The target is the flagellar protein FliJ from Campylobacterota.

Target sequence: MIKEIHVKQIRIRYIRVLEKFFTRTVSLLKLENFDHELFKKRTLKNYEEMQKAEEIELYSSYMTDVKNFIEKTMQFVNEHSKTFENERAILLKDANLLQKEKKSQSYSKDKHKHKKFNDEY

Starting nanobody, numbered sequentially along the chain: QVQLQESGGGLVQAGGSLRLSCAKSGRGTVVLAMGWFRQAPGKEREFVAAISLFGGRTNYADSVKGRFTILRDKGMNTAYLQMNSLEPEDTAVYYCAASTIITDGSEEYDFWGQGTQVTVSS

All structures and effects on binding described here are computed predictions, not measurements.

The first mutant changes F to N at position 54, in the nanobody's CDR2, and predicted affinity is lower. In the starting design, our first template, F54 rests against target L18, M50, K67, I70 and E71. With asparagine the binder cannot be placed reliably, suggesting that this partly hydrophobic patch needs a nonpolar partner.

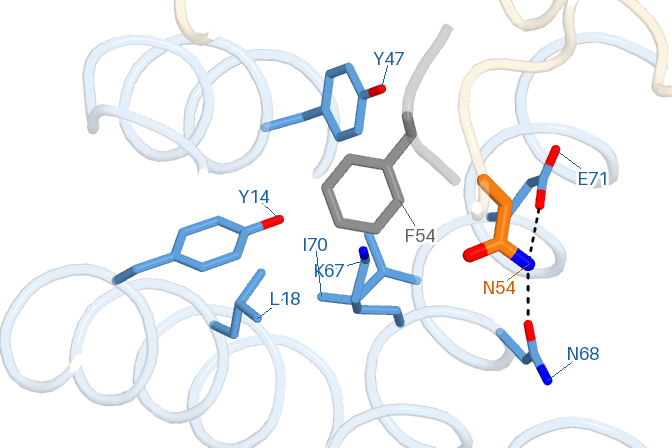
F to N at position 54, with the old side chain gray, the new one orange, and target residues including L18, K67 and I70 blue. Here and below, any dashes link polar atoms that lie close in one sampled model; a bond that most other predictions lack is treated as absent in the text.

Changing F to S at position 54 is predicted to weaken binding. The modelled complex is again uncertain. Serine, small and polar, probably cannot replace the ring's hydrophobic packing, and the template keeps F54.

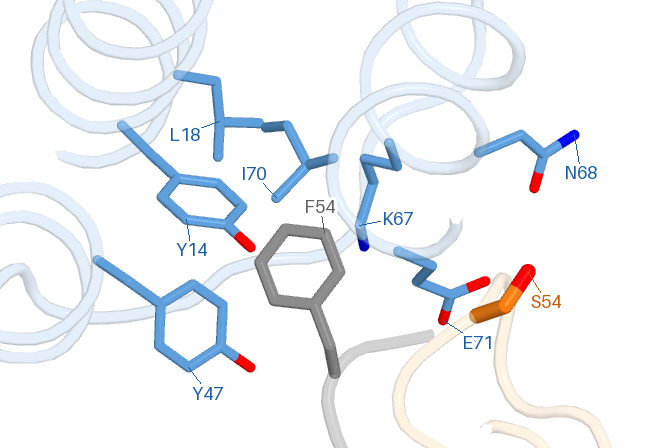
F to S at position 54, overlaid on the template's pose near target L18, K67 and I70.

With F to I at position 54, the mutant is expected to be a stronger binder. Isoleucine keeps the contacts with target K67, I70 and E71, and trades L18 and M50 for Y47. The patch seems to need hydrophobic character without requiring a ring. This mutant becomes the template.

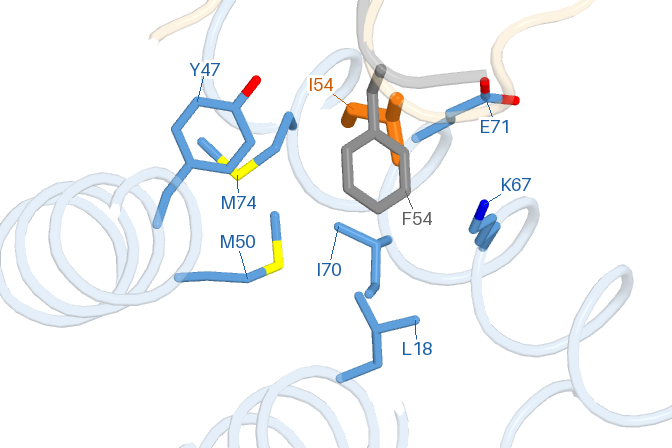
F to I at position 54, with target Y47, K67, I70 and E71.

In CDR3, T to I at position 100 is predicted to be neutral. Both residues lie against target N78 and hydrogen-bond to it through the backbone, an interaction that a new side chain can leave intact. T100 stays.

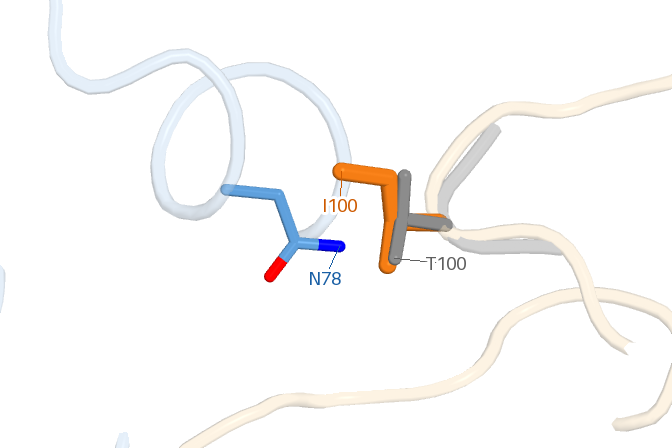
T to I at position 100, beside target N78.

For G to D at position 55, in CDR2, predicted affinity is much lower. Glycine makes a backbone hydrogen bond to target E71, whereas the mutant has no dependable binding geometry. Repulsion between aspartate and that glutamate is a plausible cause.

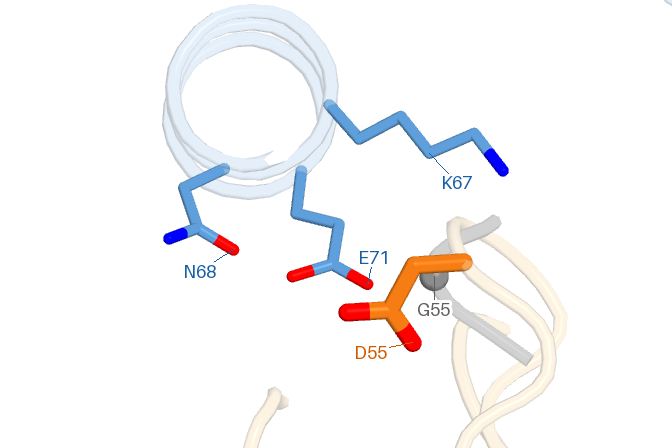
G to D at position 55, overlaid on the template's pose near target K67, N68 and E71.

The CDR1 edit V to L at position 30 is predicted to be strongly deleterious. Valine sits against target Y47 and M74, with a backbone hydrogen bond to N78. Leucine is also hydrophobic, yet leaves the binder's placement uncertain, perhaps because it is too long for the space.

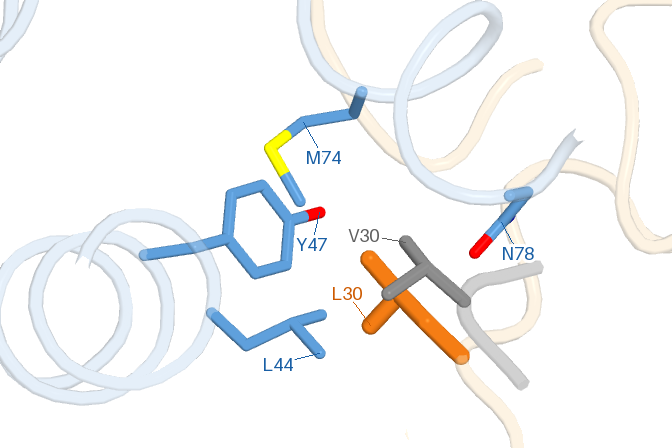
V to L at position 30, with target Y47, M74 and N78.

Also in CDR1, L to V at position 32 is predicted to weaken binding greatly. Leucine contacts target M74 and Q75, and no convincing complex emerges with valine. The shorter side chain may fail to reach them.

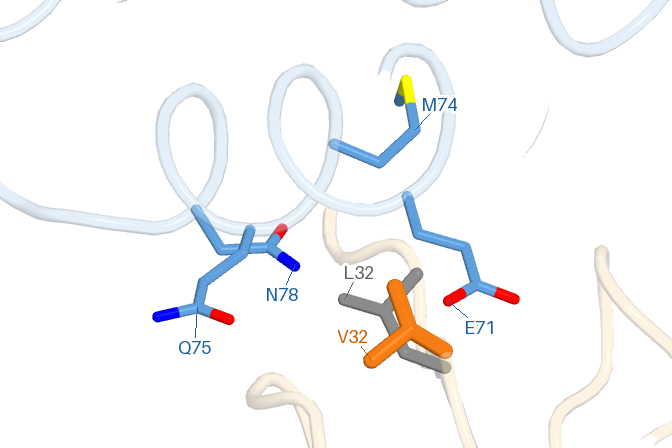
L to V at position 32, near target M74 and Q75.

A mutant combining I to F at position 54 with I to L at position 102, in CDR3, is expected to be a weaker binder. F54 resumes its original contacts. L102 still touches target E71 but loses isoleucine's packing and backbone hydrogen bond with Q75, while binder G55 loses its bond to E71. Phenylalanine has already proved less favorable in the predictions, so leucine's share is unclear.

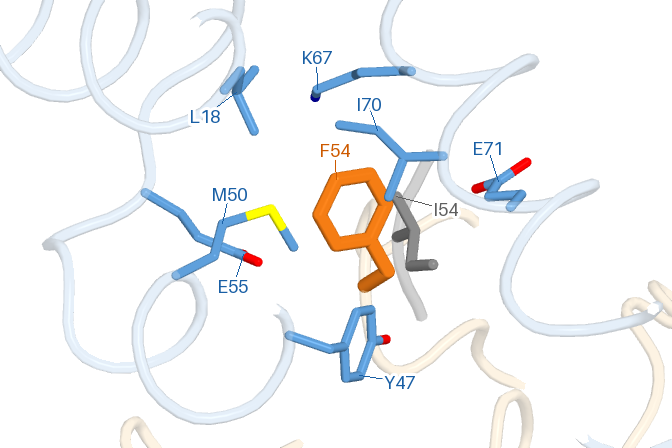
I to F at position 54, with target L18, M50, K67 and I70.

After I to Y at position 102, predicted affinity is far lower. Isoleucine fits against target E71 and Q75, but the tyrosine mutant cannot be positioned with confidence. Its large ring may crowd this stretch of helix.

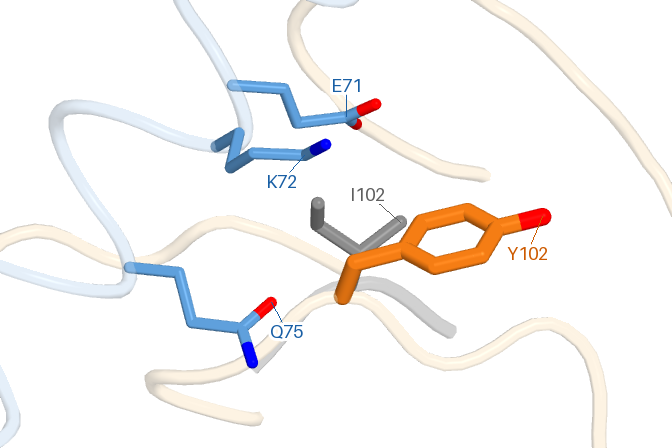
I to Y at position 102, near target E71, K72 and Q75.

Changing T to E at position 100 leaves predicted affinity about the same, and the template is retained. Packing against target N78 disappears while the backbone hydrogen bond survives. As with isoleucine, the side chain here appears to matter little.

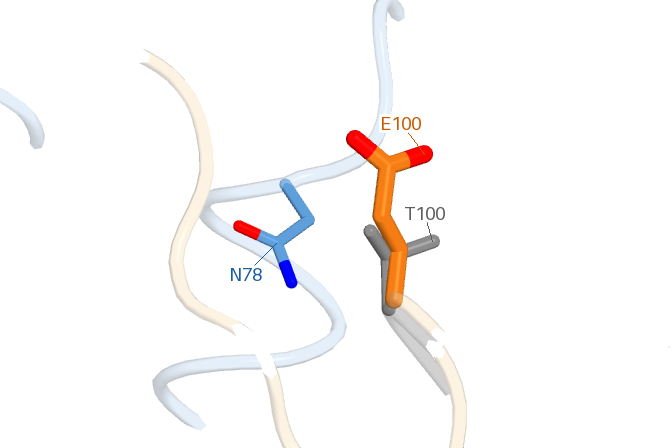
T to E at position 100, beside target N78.

The CDR3 edit I to G at position 101 is predicted to be beneficial. Isoleucine leans on target Q75, which glycine only grazes, and binder I102 loses its backbone hydrogen bond to Q75. These losses do not explain the gain, although glycine might let the loop relax. G101 joins the template.

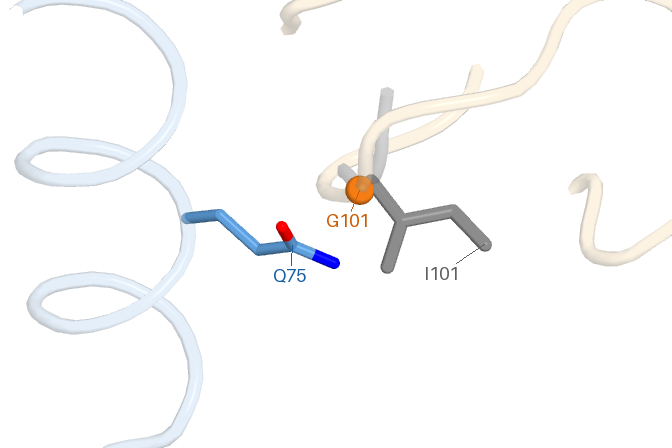
I to G at position 101, beside target Q75.

Together, G to W at position 101 and I to S at position 102 are predicted to weaken binding. Tryptophan makes fuller contact with target Q75, while serine keeps E71 but loses Q75. Binder R57 also loses a hydrogen bond to target N68. Either edit could be responsible.

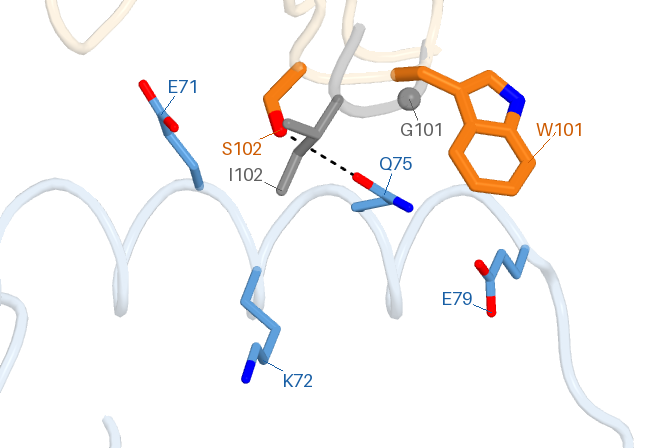
G to W at position 101 and I to S at position 102, with target E71 and Q75.

With V to Q at position 30, the mutant is expected to be a much weaker binder. Valine's fit against target Y47 and M74 gives way to an uncertain complex. Glutamine and leucine differ in polarity but are both longer than valine, which points to a size limit.

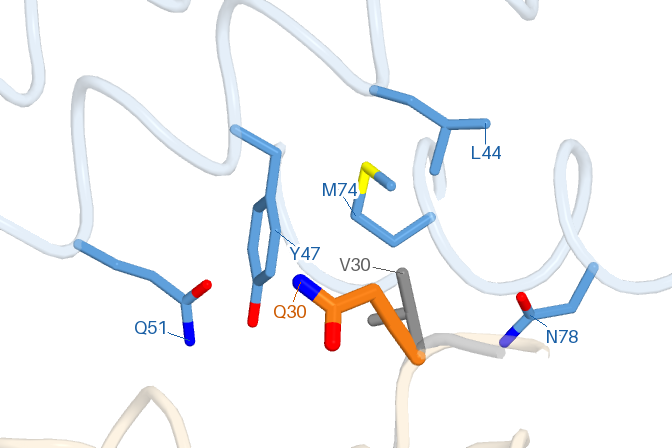
V to Q at position 30, overlaid on the template's pose near target Y47, M74 and N78.

Pairing I to F at position 54 with I to F at position 102 makes predicted affinity much lower. F54 exchanges target Y47 for L18 and M50, and F102 keeps E71 but loses Q75. Binder V30 gains contact with target L44, but binder G55 and R57 lose their hydrogen bonds to E71 and N68, respectively. The two rings may displace CDR2.

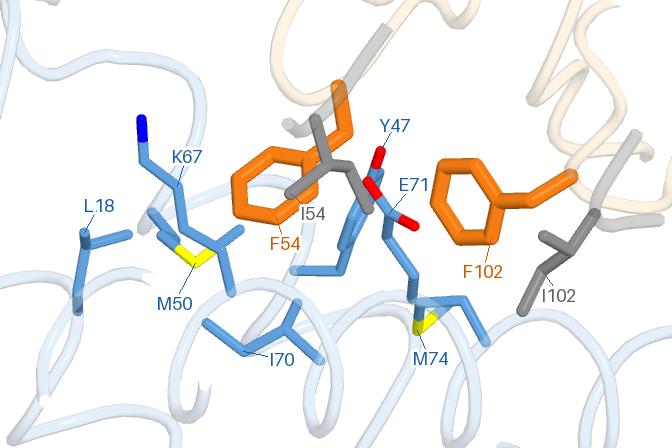
I to F at positions 54 and 102, with target L18, Y47, M50 and E71.

In CDR2, R to Y at position 57 is predicted to be highly deleterious. Arginine forms a salt bridge with target E71 and a hydrogen bond to N68, whereas tyrosine only brushes T64 and N68. Losing both polar interactions with little in return probably explains the drop.

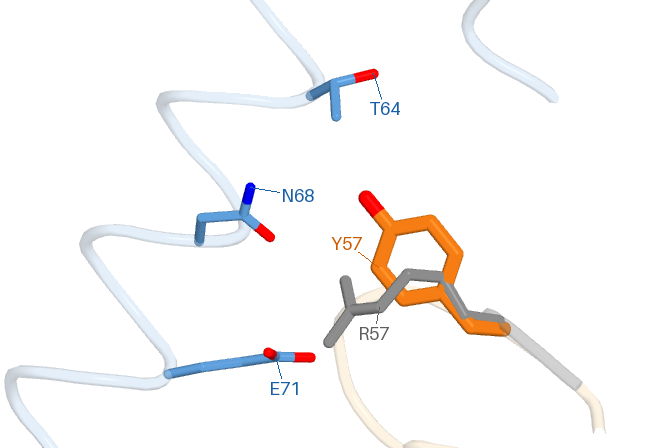
R to Y at position 57, with target T64, N68 and E71.

Combining G to L at position 55 with I to N at position 102 is predicted to strengthen binding. L55 gives up glycine's backbone bond to target E71 and settles against K67 and N68. N102 makes no lasting contact, leaving E71 and Q75, and binder R57 loses both its polar interactions. In exchange, binder T103 packs against and hydrogen-bonds to E71, and G101 gains a backbone bond to Q75. The interface seems to reorganize, and neither edit can be credited alone. Both enter the template.

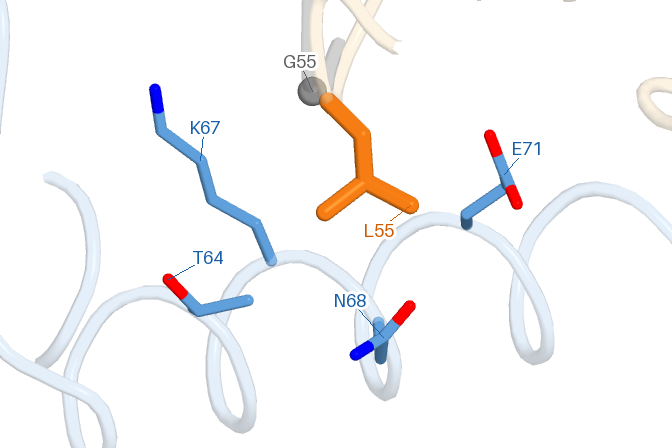
G to L at position 55, near target K67, N68 and E71.

In CDR1, G to T at position 28 together with T to P at position 29 gives higher predicted affinity. Neither old residue engages the target consistently. Now T28 meets target L44, P29 meets target N78, and framework K74 gains a salt bridge to target E54. Added packing and a stiffer loop may both help, and the pair is carried forward.

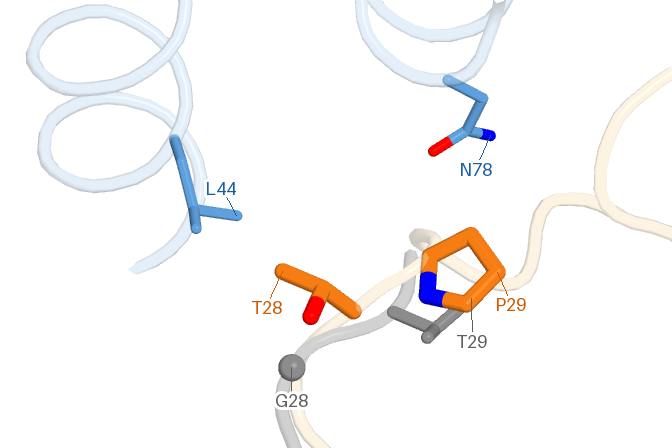
G to T at position 28 and T to P at position 29, with target L44 and N78.

A mutant carrying T to V at position 28 and L to Y at position 32 is expected to be a far weaker binder. In the template these positions touch target L44, and M74 and Q75, respectively. The mutant has no trustworthy placement. Tyrosine may be too bulky, but the edits are not tested separately.

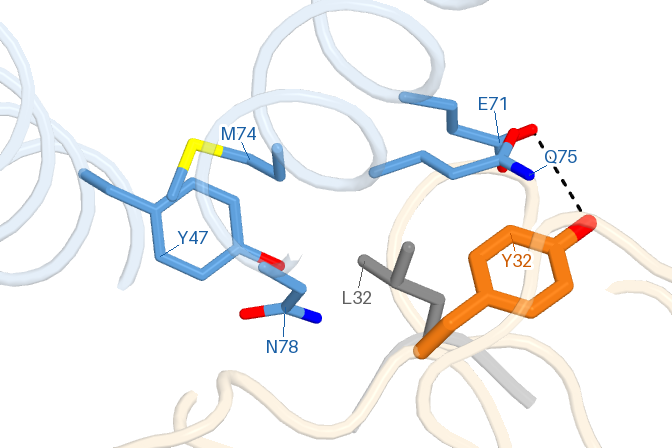
L to Y at position 32, near target E71, M74 and Q75.

The best design overall carries T28, P29, I54, L55, G101 and N102. Its interface is modelled with confidence, and its predicted affinity is far higher than that of the starting nanobody.

Final sequence: QVQLQESGGGLVQAGGSLRLSCAKSGRTPVVLAMGWFRQAPGKEREFVAAISLILGRTNYADSVKGRFTILRDKGMNTAYLQMNSLEPEDTAVYYCAASTGNTDGSEEYDFWGQGTQVTVSS

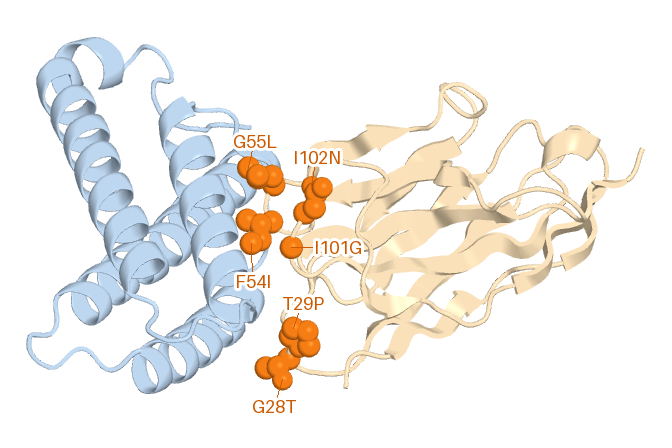
The final complex, with the target pale blue, the binder pale orange and side chains that differ from the start as orange spheres.

Against this target, the predictions favor aliphatic side chains of closely matched size: binder V30 against target Y47 and M74, L32 against M74 and Q75, and I54 against Y47, K67, I70 and E71. They also favor extending this surface with binder T28 and P29 as a pair, on target L44 and N78, and with L55, introduced alongside N102, on target K67 and N68.

Polar contacts complete the modelled interface. Binder R27, R72 and K74 offer positive charges to target E48, E55 and E54, respectively, although no edit tests them. Target E71 appears to want a polar partner, whether binder R57 or T103. Binder positions 100 and 101 make backbone hydrogen bonds to target N78 and Q75, with varied side chains tolerated at 100 and glycine favored at 101.

The predictions argue against longer side chains at binder position 30, replacing leucine at 32, small polar residues at 54, aspartate at 55, aromatic rings at 102, and removing R57 before another residue takes over its bond to target E71.